Side-chain substitutions in a helical minibinder against a bacterial ParE-like toxin domain

The binder covers a surface of the target where a largely hydrophobic patch of β-strands is bordered by helices and by loops rich in polar and charged side chains. The target is a bacterial ParE-like toxin domain-containing protein, possibly represented here by just one domain, and the binder is a 75-residue minibinder that lays two helices across it. All structures and effects on binding described here are computed, and none is measured.

Target sequence: MISHTTEPFRKSFADLPKLIQQQAKTVYKQFIKDPYHPSLQFKRIHSTKPIYSVRINLDYRAIGILQENEIIWFWIGSHNCYEKLIQRR

Starting binder sequence: MSLKLSKKDFEILKQFLEMIGGLIDFIKEFLEEKKNSGKFTKKDRRILKIAIEFLFDLIDELLEFLEEKRRRRNQ

The two are predicted to dock like this:
């Protein structure tokens, strides 16, 4: 699976606390090695659209659009409550 | 309109707005990049369509959240 970041993602990443930035880099390396590793919780978060998330830690996620075996990460930040609501729709 | 939110509700609202804002920024930069390059492939159209549709879904979720809080206050 090909993985890319975007300018908005990189801007949001740069604004995160340093610890979260380090955790996100570790998650990215694990994603390149094995995107289906259970610790990543790589999953679709929309019922019909190819919108996916990976877990950075308890409070932080990265969100991307999956097309043609390529994921484009457009957002990183805290998320918890709205993700569960989106999945139910 | 008078809308009072708990700390938990405020954090949920903030998270919705941050994601909506980030997705809007993504769409704007995506369109600008394609305008400057002069190339807009089938893949680009699919990505843009998905992003726009997801944006409206997020907005709909936000509006339902606010309506739920408004309805509780009016009872």

At the outset, the binder's first helix places M19, L23 and F26 against a stretch of the target that includes I63, I72, F74 and W75. Its second helix contributes I47, I50 and F54, along with charged residues that meet the target's loops. Each trial makes one or more substitutions in the template, the best design so far, and is compared with it. Substituted residues always belong to the binder.

Trial 1, G22->A, is predicted to stabilize the complex. The glycine in the first helix only grazes target P8, whereas the alanine packs against target W75. A methyl group probably fills a small space beside the indole ring, and alanine also favors a helix more than glycine does. The template takes on A22.

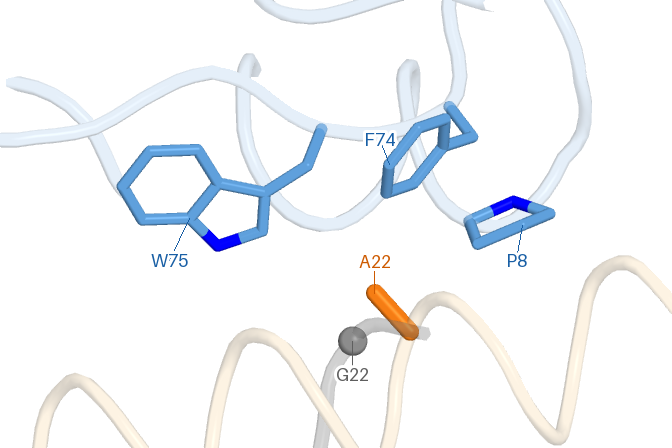
G22->A beside target P8, F74 and W75, with the old side chain in gray, the new one in orange and target residues in blue. Only one of the repeated predictions is pictured each time, with dashes for its possible hydrogen bonds; only those that persist from model to model count as bonds in the text.

Trial 2 combines D25->W with E64->D and ranks about level with the template, which is kept. The tryptophan extends the aspartate's contact with target P8 to E7 and K11, and D64 forms a salt bridge with target R89, but binder R46 loses its hydrogen bond to target Q67. More contact at these edges brings no net gain.

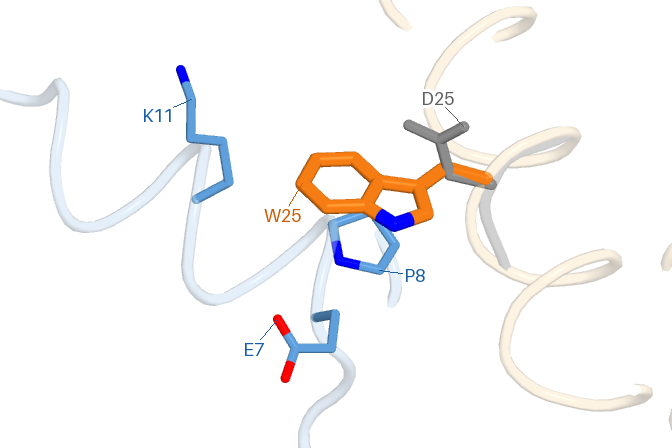
D25->W with target E7, P8 and K11.

In trial 3, I50->T leaves the ranking essentially unchanged. Isoleucine packs against target P50, I65 and Q67, and threonine retains P50 and I65. A smaller β-branched residue apparently covers enough of this patch, although the template keeps its isoleucine.

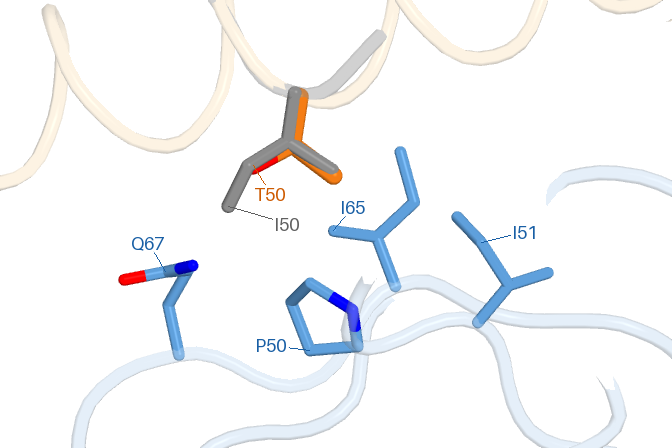
I50->T with target P50, I51, I65 and Q67.

Trial 4, E53->Y, is predicted to destabilize the complex and is discarded. Both side chains lie against target K49, but with tyrosine present, binder D57 loses its salt bridge to that lysine. Removing an acid and introducing a bulky ring may upset the pairing of charges at this loop.

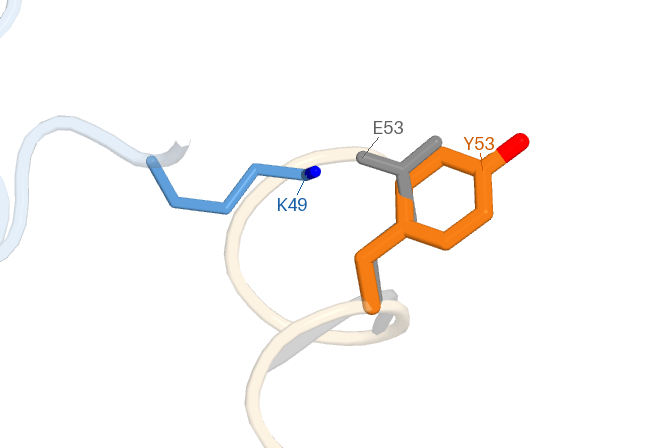
E53->Y beside target K49.

Trial 5 makes I12->V, I50->V, F54->M and L58->A, and ranks far lower, so the template stands. In the template, I12 touches target C81, I50 meets target P50, I65 and Q67, and F54 rests on target H46, I51 and F74, while L58 has no consistent partner. The variant cannot be placed on the target with confidence, so its contacts are unknown. Trimming several hydrophobic residues at once may weaken both the interface and the binder's own packing.

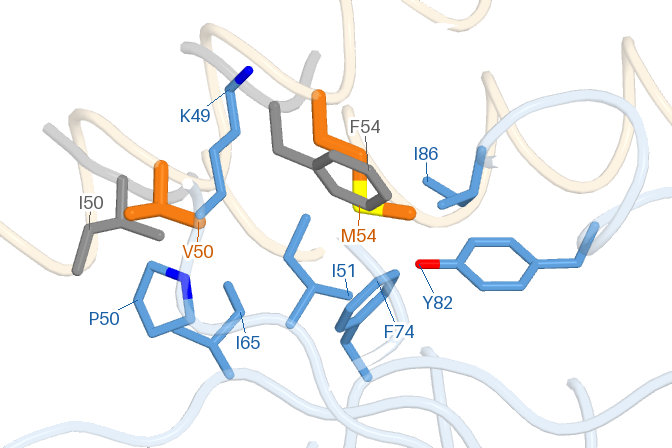
I50->V and F54->M with target K49, P50, I51, I65, F74, Y82 and I86.

With F26->Y and E61->P, trial 6 ranks lower and is set aside. The tyrosine keeps the phenylalanine's contacts with target T6 and I72 but loses I65 and F74. The proline touches target R88 and gives up the glutamate's salt bridge to R89. A hydroxyl may suit the hydrophobic patch poorly, and proline tends to distort a helix, so either could be responsible.

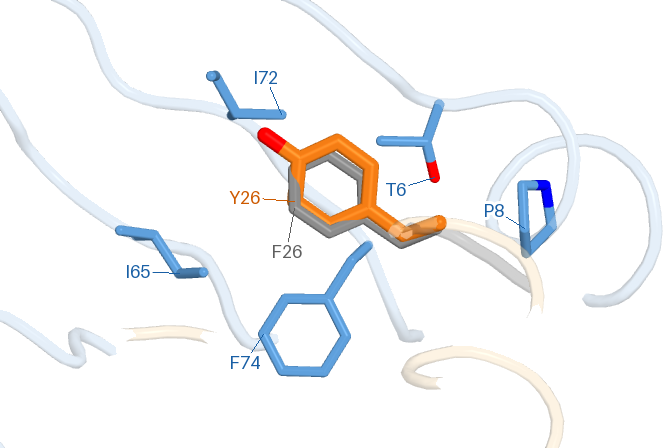
F26->Y with target T6, P8, I65, I72 and F74.

Trial 7 introduces E11->L, A51->L and E53->F, which together are predicted to destabilize the complex and are not retained. Position 11 has no lasting contact in either form, L51 packs on target I65 where alanine hardly reached, and F53 stays against target K49. Binder E61 also loses its salt bridge to target R89. An aromatic residue at 53 again accompanies a decline, though its share here is uncertain.

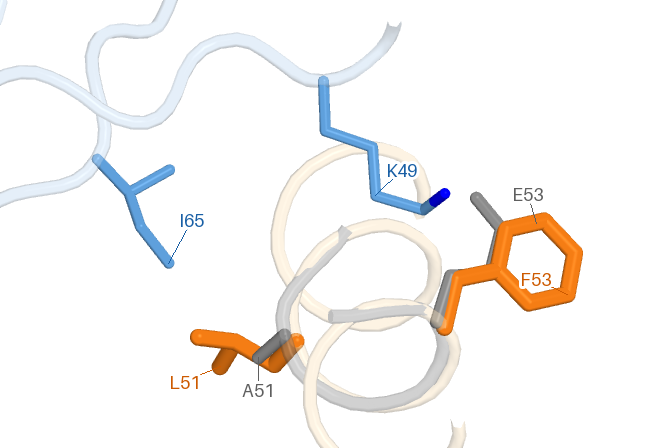
E53->F and A51->L with target K49 and I65.

In trial 8, Q15->E and F54->Y rank higher, and both enter the template. Q15 packs on target S78 and C81. The glutamate additionally reaches W75 and N80 and hydrogen bonds to the backbone of N80 and C81, at the start of a target helix. Exposed backbone NH groups at such a site are natural partners for a carboxylate. Y54 keeps the phenylalanine's contacts with target H46, I51 and F74, so E15 is the likelier source of the gain, although the two are not tested separately.

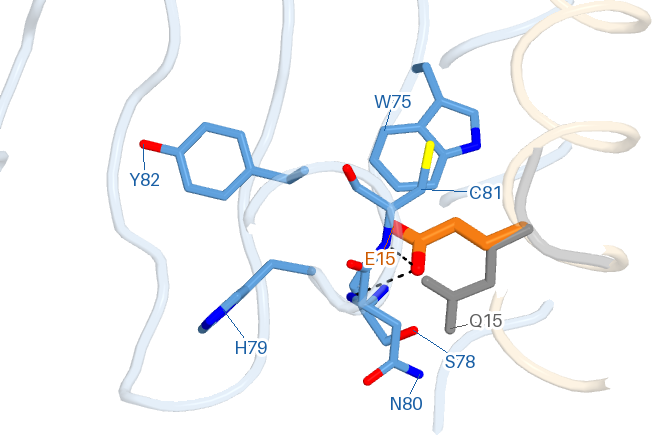
Q15->E with target W75, S78, H79, N80, C81 and Y82.

Trial 9, comprising E18->K, F26->W, E64->A and E68->I, ranks lower and leaves the template as it is. Position 18 remains on the fringe of target W75, and W26 adds target P8 and I65 to the phenylalanine's contacts. However, removing binder E64 and E68 abolishes salt bridges to target R88 and K84, and binder E15 loses its hydrogen bond to the backbone of target N80. These polar losses may outweigh the extra packing.

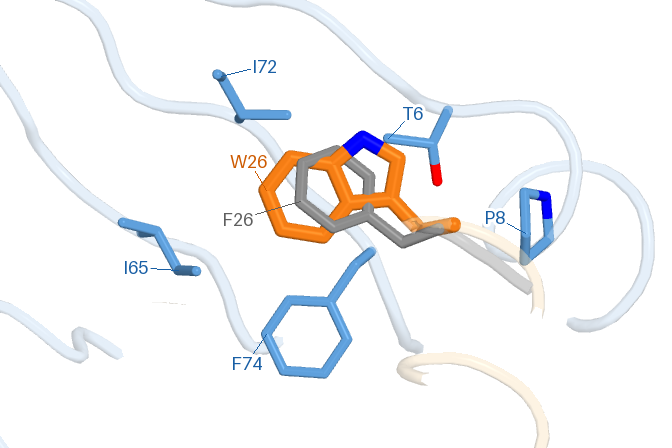
F26->W with target T6, P8, I65, I72 and F74.

The pair F16->L and D57->T in trial 10 is predicted to destabilize the complex and is dropped. The leucine contacts target L85 in place of C81 and K84. D57 hydrogen bonds to target H46 and forms a salt bridge with K49, whereas threonine scarcely reaches either. Losing a carboxylate that serves both loop residues is a plausible cause.

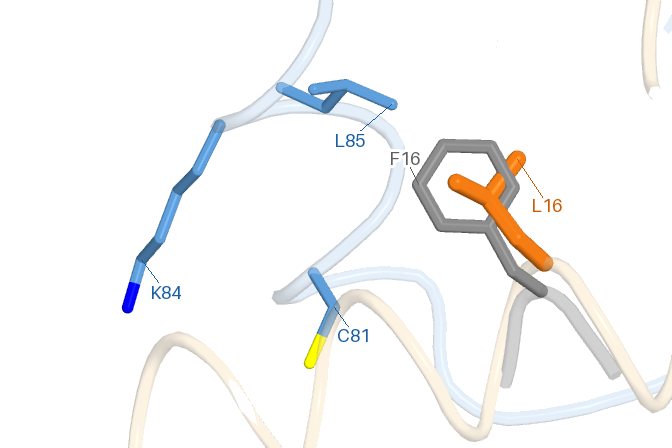
F16->L with target C81, K84 and L85.

Trial 11, E18->S, ranks higher and supplies the next template. The glutamate makes only glancing contact with target W75, but the serine hydrogen bonds to it, and binder A22 now also packs on target F74. A short polar side chain seems to reach the tryptophan while letting the helix sit snugly against it.

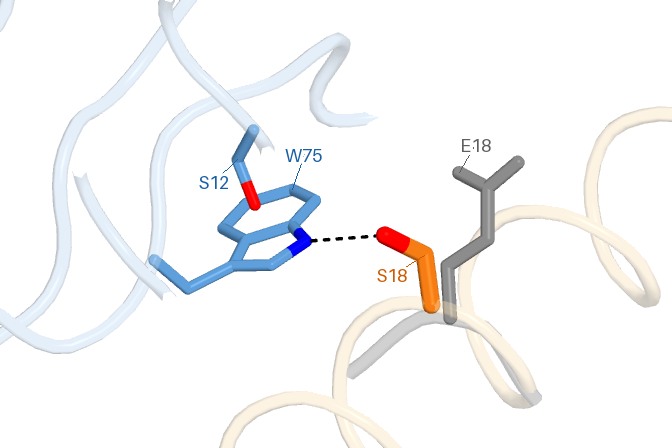
E18->S with target S12 and W75.

Trial 12 brings together I12->M, L23->I, R46->Y and E53->D, and is predicted to destabilize the complex greatly. M12 gains packing on target N80, C81 and L85, while I23 and D53 keep their predecessors' partners, target F74 and K49. Y46 rests on target Q67 without the arginine's hydrogen bond. Binder M19 and F26 also lose contact with target I63 and F74, respectively, which suggests a less well seated first helix. No single substitution can be blamed, and none is kept.

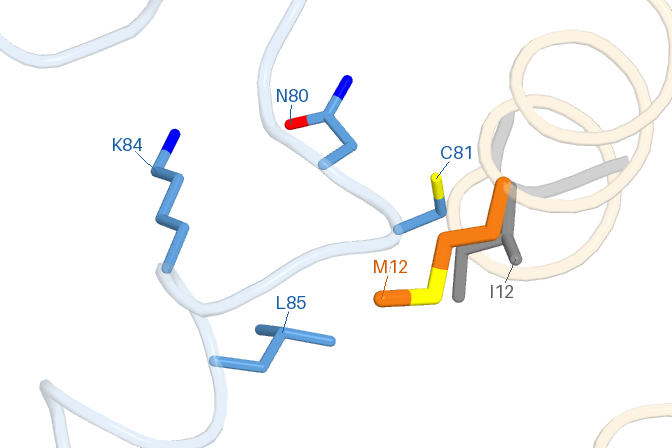
I12->M with target N80, C81, K84 and L85.

In trial 13, K8->Q has no appreciable effect on the ranking and is not adopted. Neither residue holds a steady contact with the target, consistent with a position outside the interface.

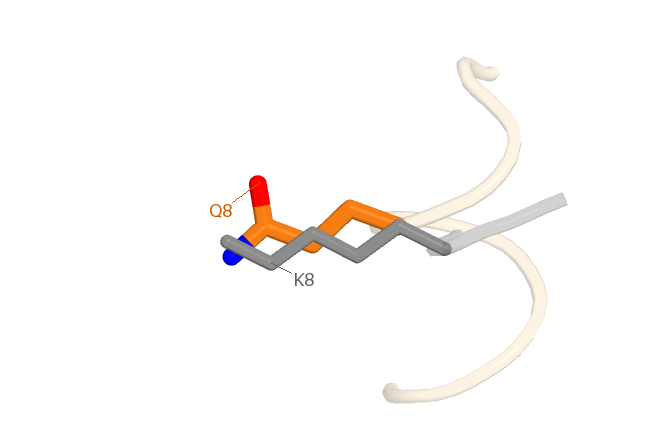
K8->Q, with no target residue near enough to be drawn.

Trial 14 makes F16->L alone and ranks about the same as the template, which retains F16. The side chain trades contact with target C81 for L85, so either hydrophobic residue appears adequate. This points to D57->T as the probable cause of the decline in trial 10, although the template has since changed at position 18.

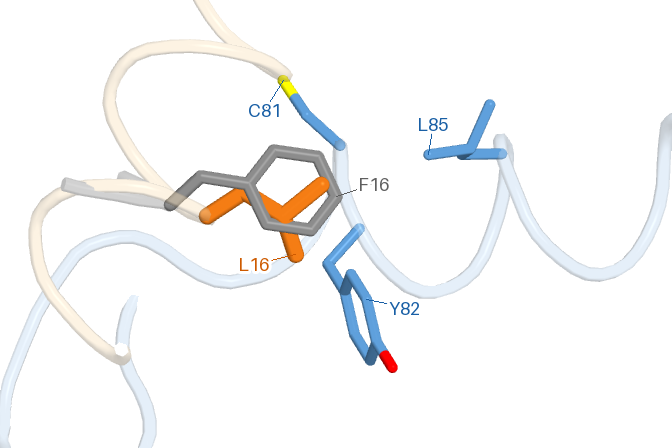
F16->L with target C81, Y82 and L85.

In trial 15, F10->R, K14->E and D25->G are together predicted to stabilize the complex, and all are carried forward. Positions 10 and 14 have no steady target contact before or after, and the glycine largely gives up the aspartate's packing on target P8. The contacts do not explain the improvement.

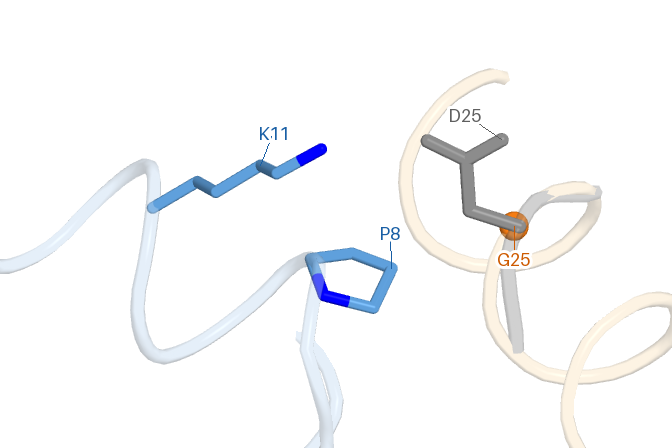
D25->G with target P8 and K11.

Trial 16, with K8->Q, E11->A, I24->A and L55->K, ranks higher and becomes the template. Q8 now brushes target C81, while positions 24 and 55 remain away from the target. Where E11 only skimmed target N80, A11 hydrogen bonds to it through its own backbone. The smaller side chain may allow a closer approach. K8->Q made no difference alone, but the contributions within this group remain unresolved.

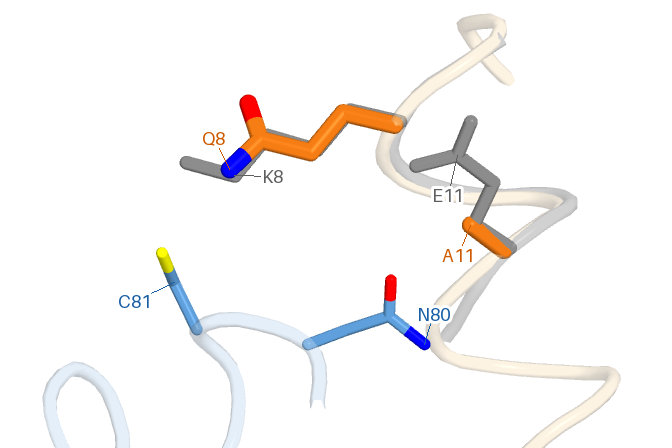
E11->A and K8->Q with target N80 and C81.

Trial 17 makes E15->A, F26->V, E29->Q and E68->P, and ranks far lower, so none is taken forward. A15 touches target C81 but loses the glutamate's hydrogen bonds to N80 and its packing on W75. V26 keeps target T6 and exchanges I72 for F74. Q29 preserves a hydrogen bond to the backbone of target E7 but lacks the salt bridge to target R10. Binder position 68 has no steady contact in either form, though proline could disturb its helix. Several anchors weaken at once, which may account for the size of the decline.

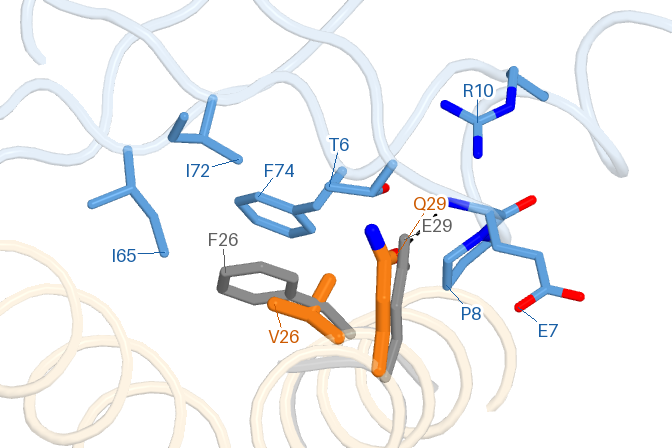
E29->Q and F26->V with target T6, E7, P8, R10, I65, I72 and F74.

For trial 18, E68->D, the predicted stability of the complex is little changed, and the template stays. Neither acid engages the target consistently, and a new contact between binder E61 and target R89 brings no evident benefit.

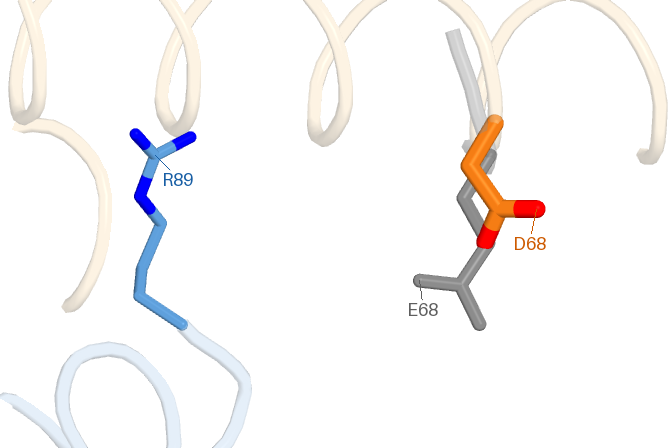
E68->D with target R89.

Trial 19, F30->L, ranks on a par with the template and is not kept. Neither side chain makes lasting contact with the target, and the smaller hydrophobic residue appears to be tolerated.

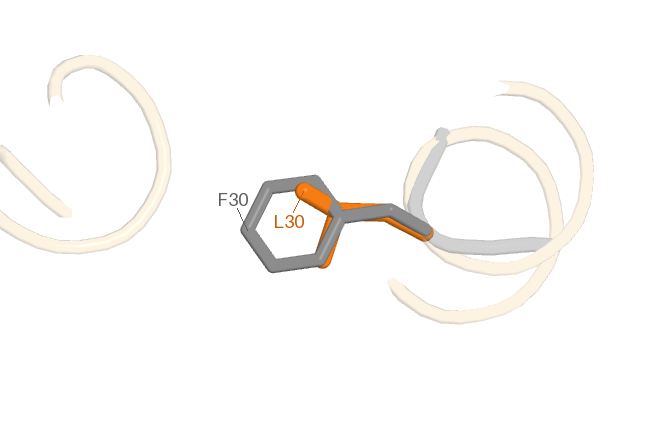
F30->L, with no target residue within drawing range.

The best design overall is therefore that of trial 16, which ranks far higher than the starting binder and has a confidently predicted interface. It carries K8->Q, F10->R, E11->A, K14->E, Q15->E, E18->S, G22->A, I24->A, D25->G, F54->Y and L55->K.

Final binder sequence: MSLKLSKQDRAILEEFLSMIGALAGFIKEFLEEKKNSGKFTKKDRRILKIAIEYKFDLIDELLEFLEEKRRRRNQ

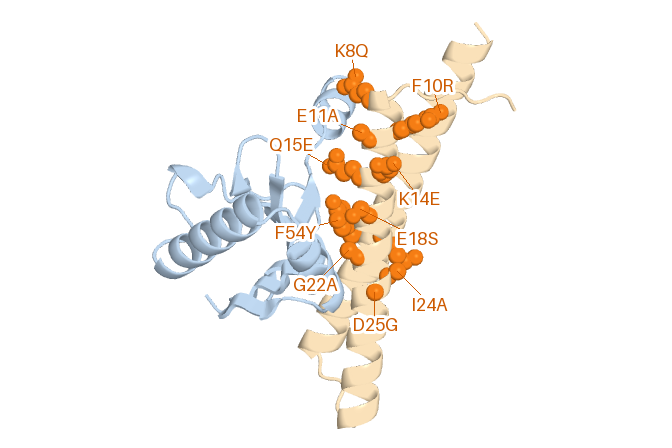
The final complex, with the target in pale blue, the binder in pale orange and side chains that differ from the start as orange spheres.

The predictions favor a hydrophobic center held by well-placed polar groups. On the binder's first helix, small residues suit the surroundings of target W75: alanine at 22 for packing and serine at 18 for a hydrogen bond, each supported by a single substitution. Hydrophobic M19, L23 and F26 cover target W75, F74 and I72, while position 16 accepts phenylalanine or leucine. On the second helix, I47, I50 and an aromatic residue at 54 complete the center, with threonine tolerated at 50.

Around this center, and on less direct evidence, the predictions favor glutamate at 15 and a small residue at 11 near target N80, glutamate at 29 opposite target R10, arginine at 46 beside target Q67 and E68, and acids at 53 and 57 by the loop bearing target H46 and K49. They argue against an aromatic residue at 53, removal of the carboxylate at 57, and shrinking several hydrophobic residues together. Both designs with a new helical proline also rank lower, though each carries other changes. Added bulk alone does not appear to help, since the designs with larger residues at 12, 25, 26 or 51 gain contacts at some of those sites without ranking higher.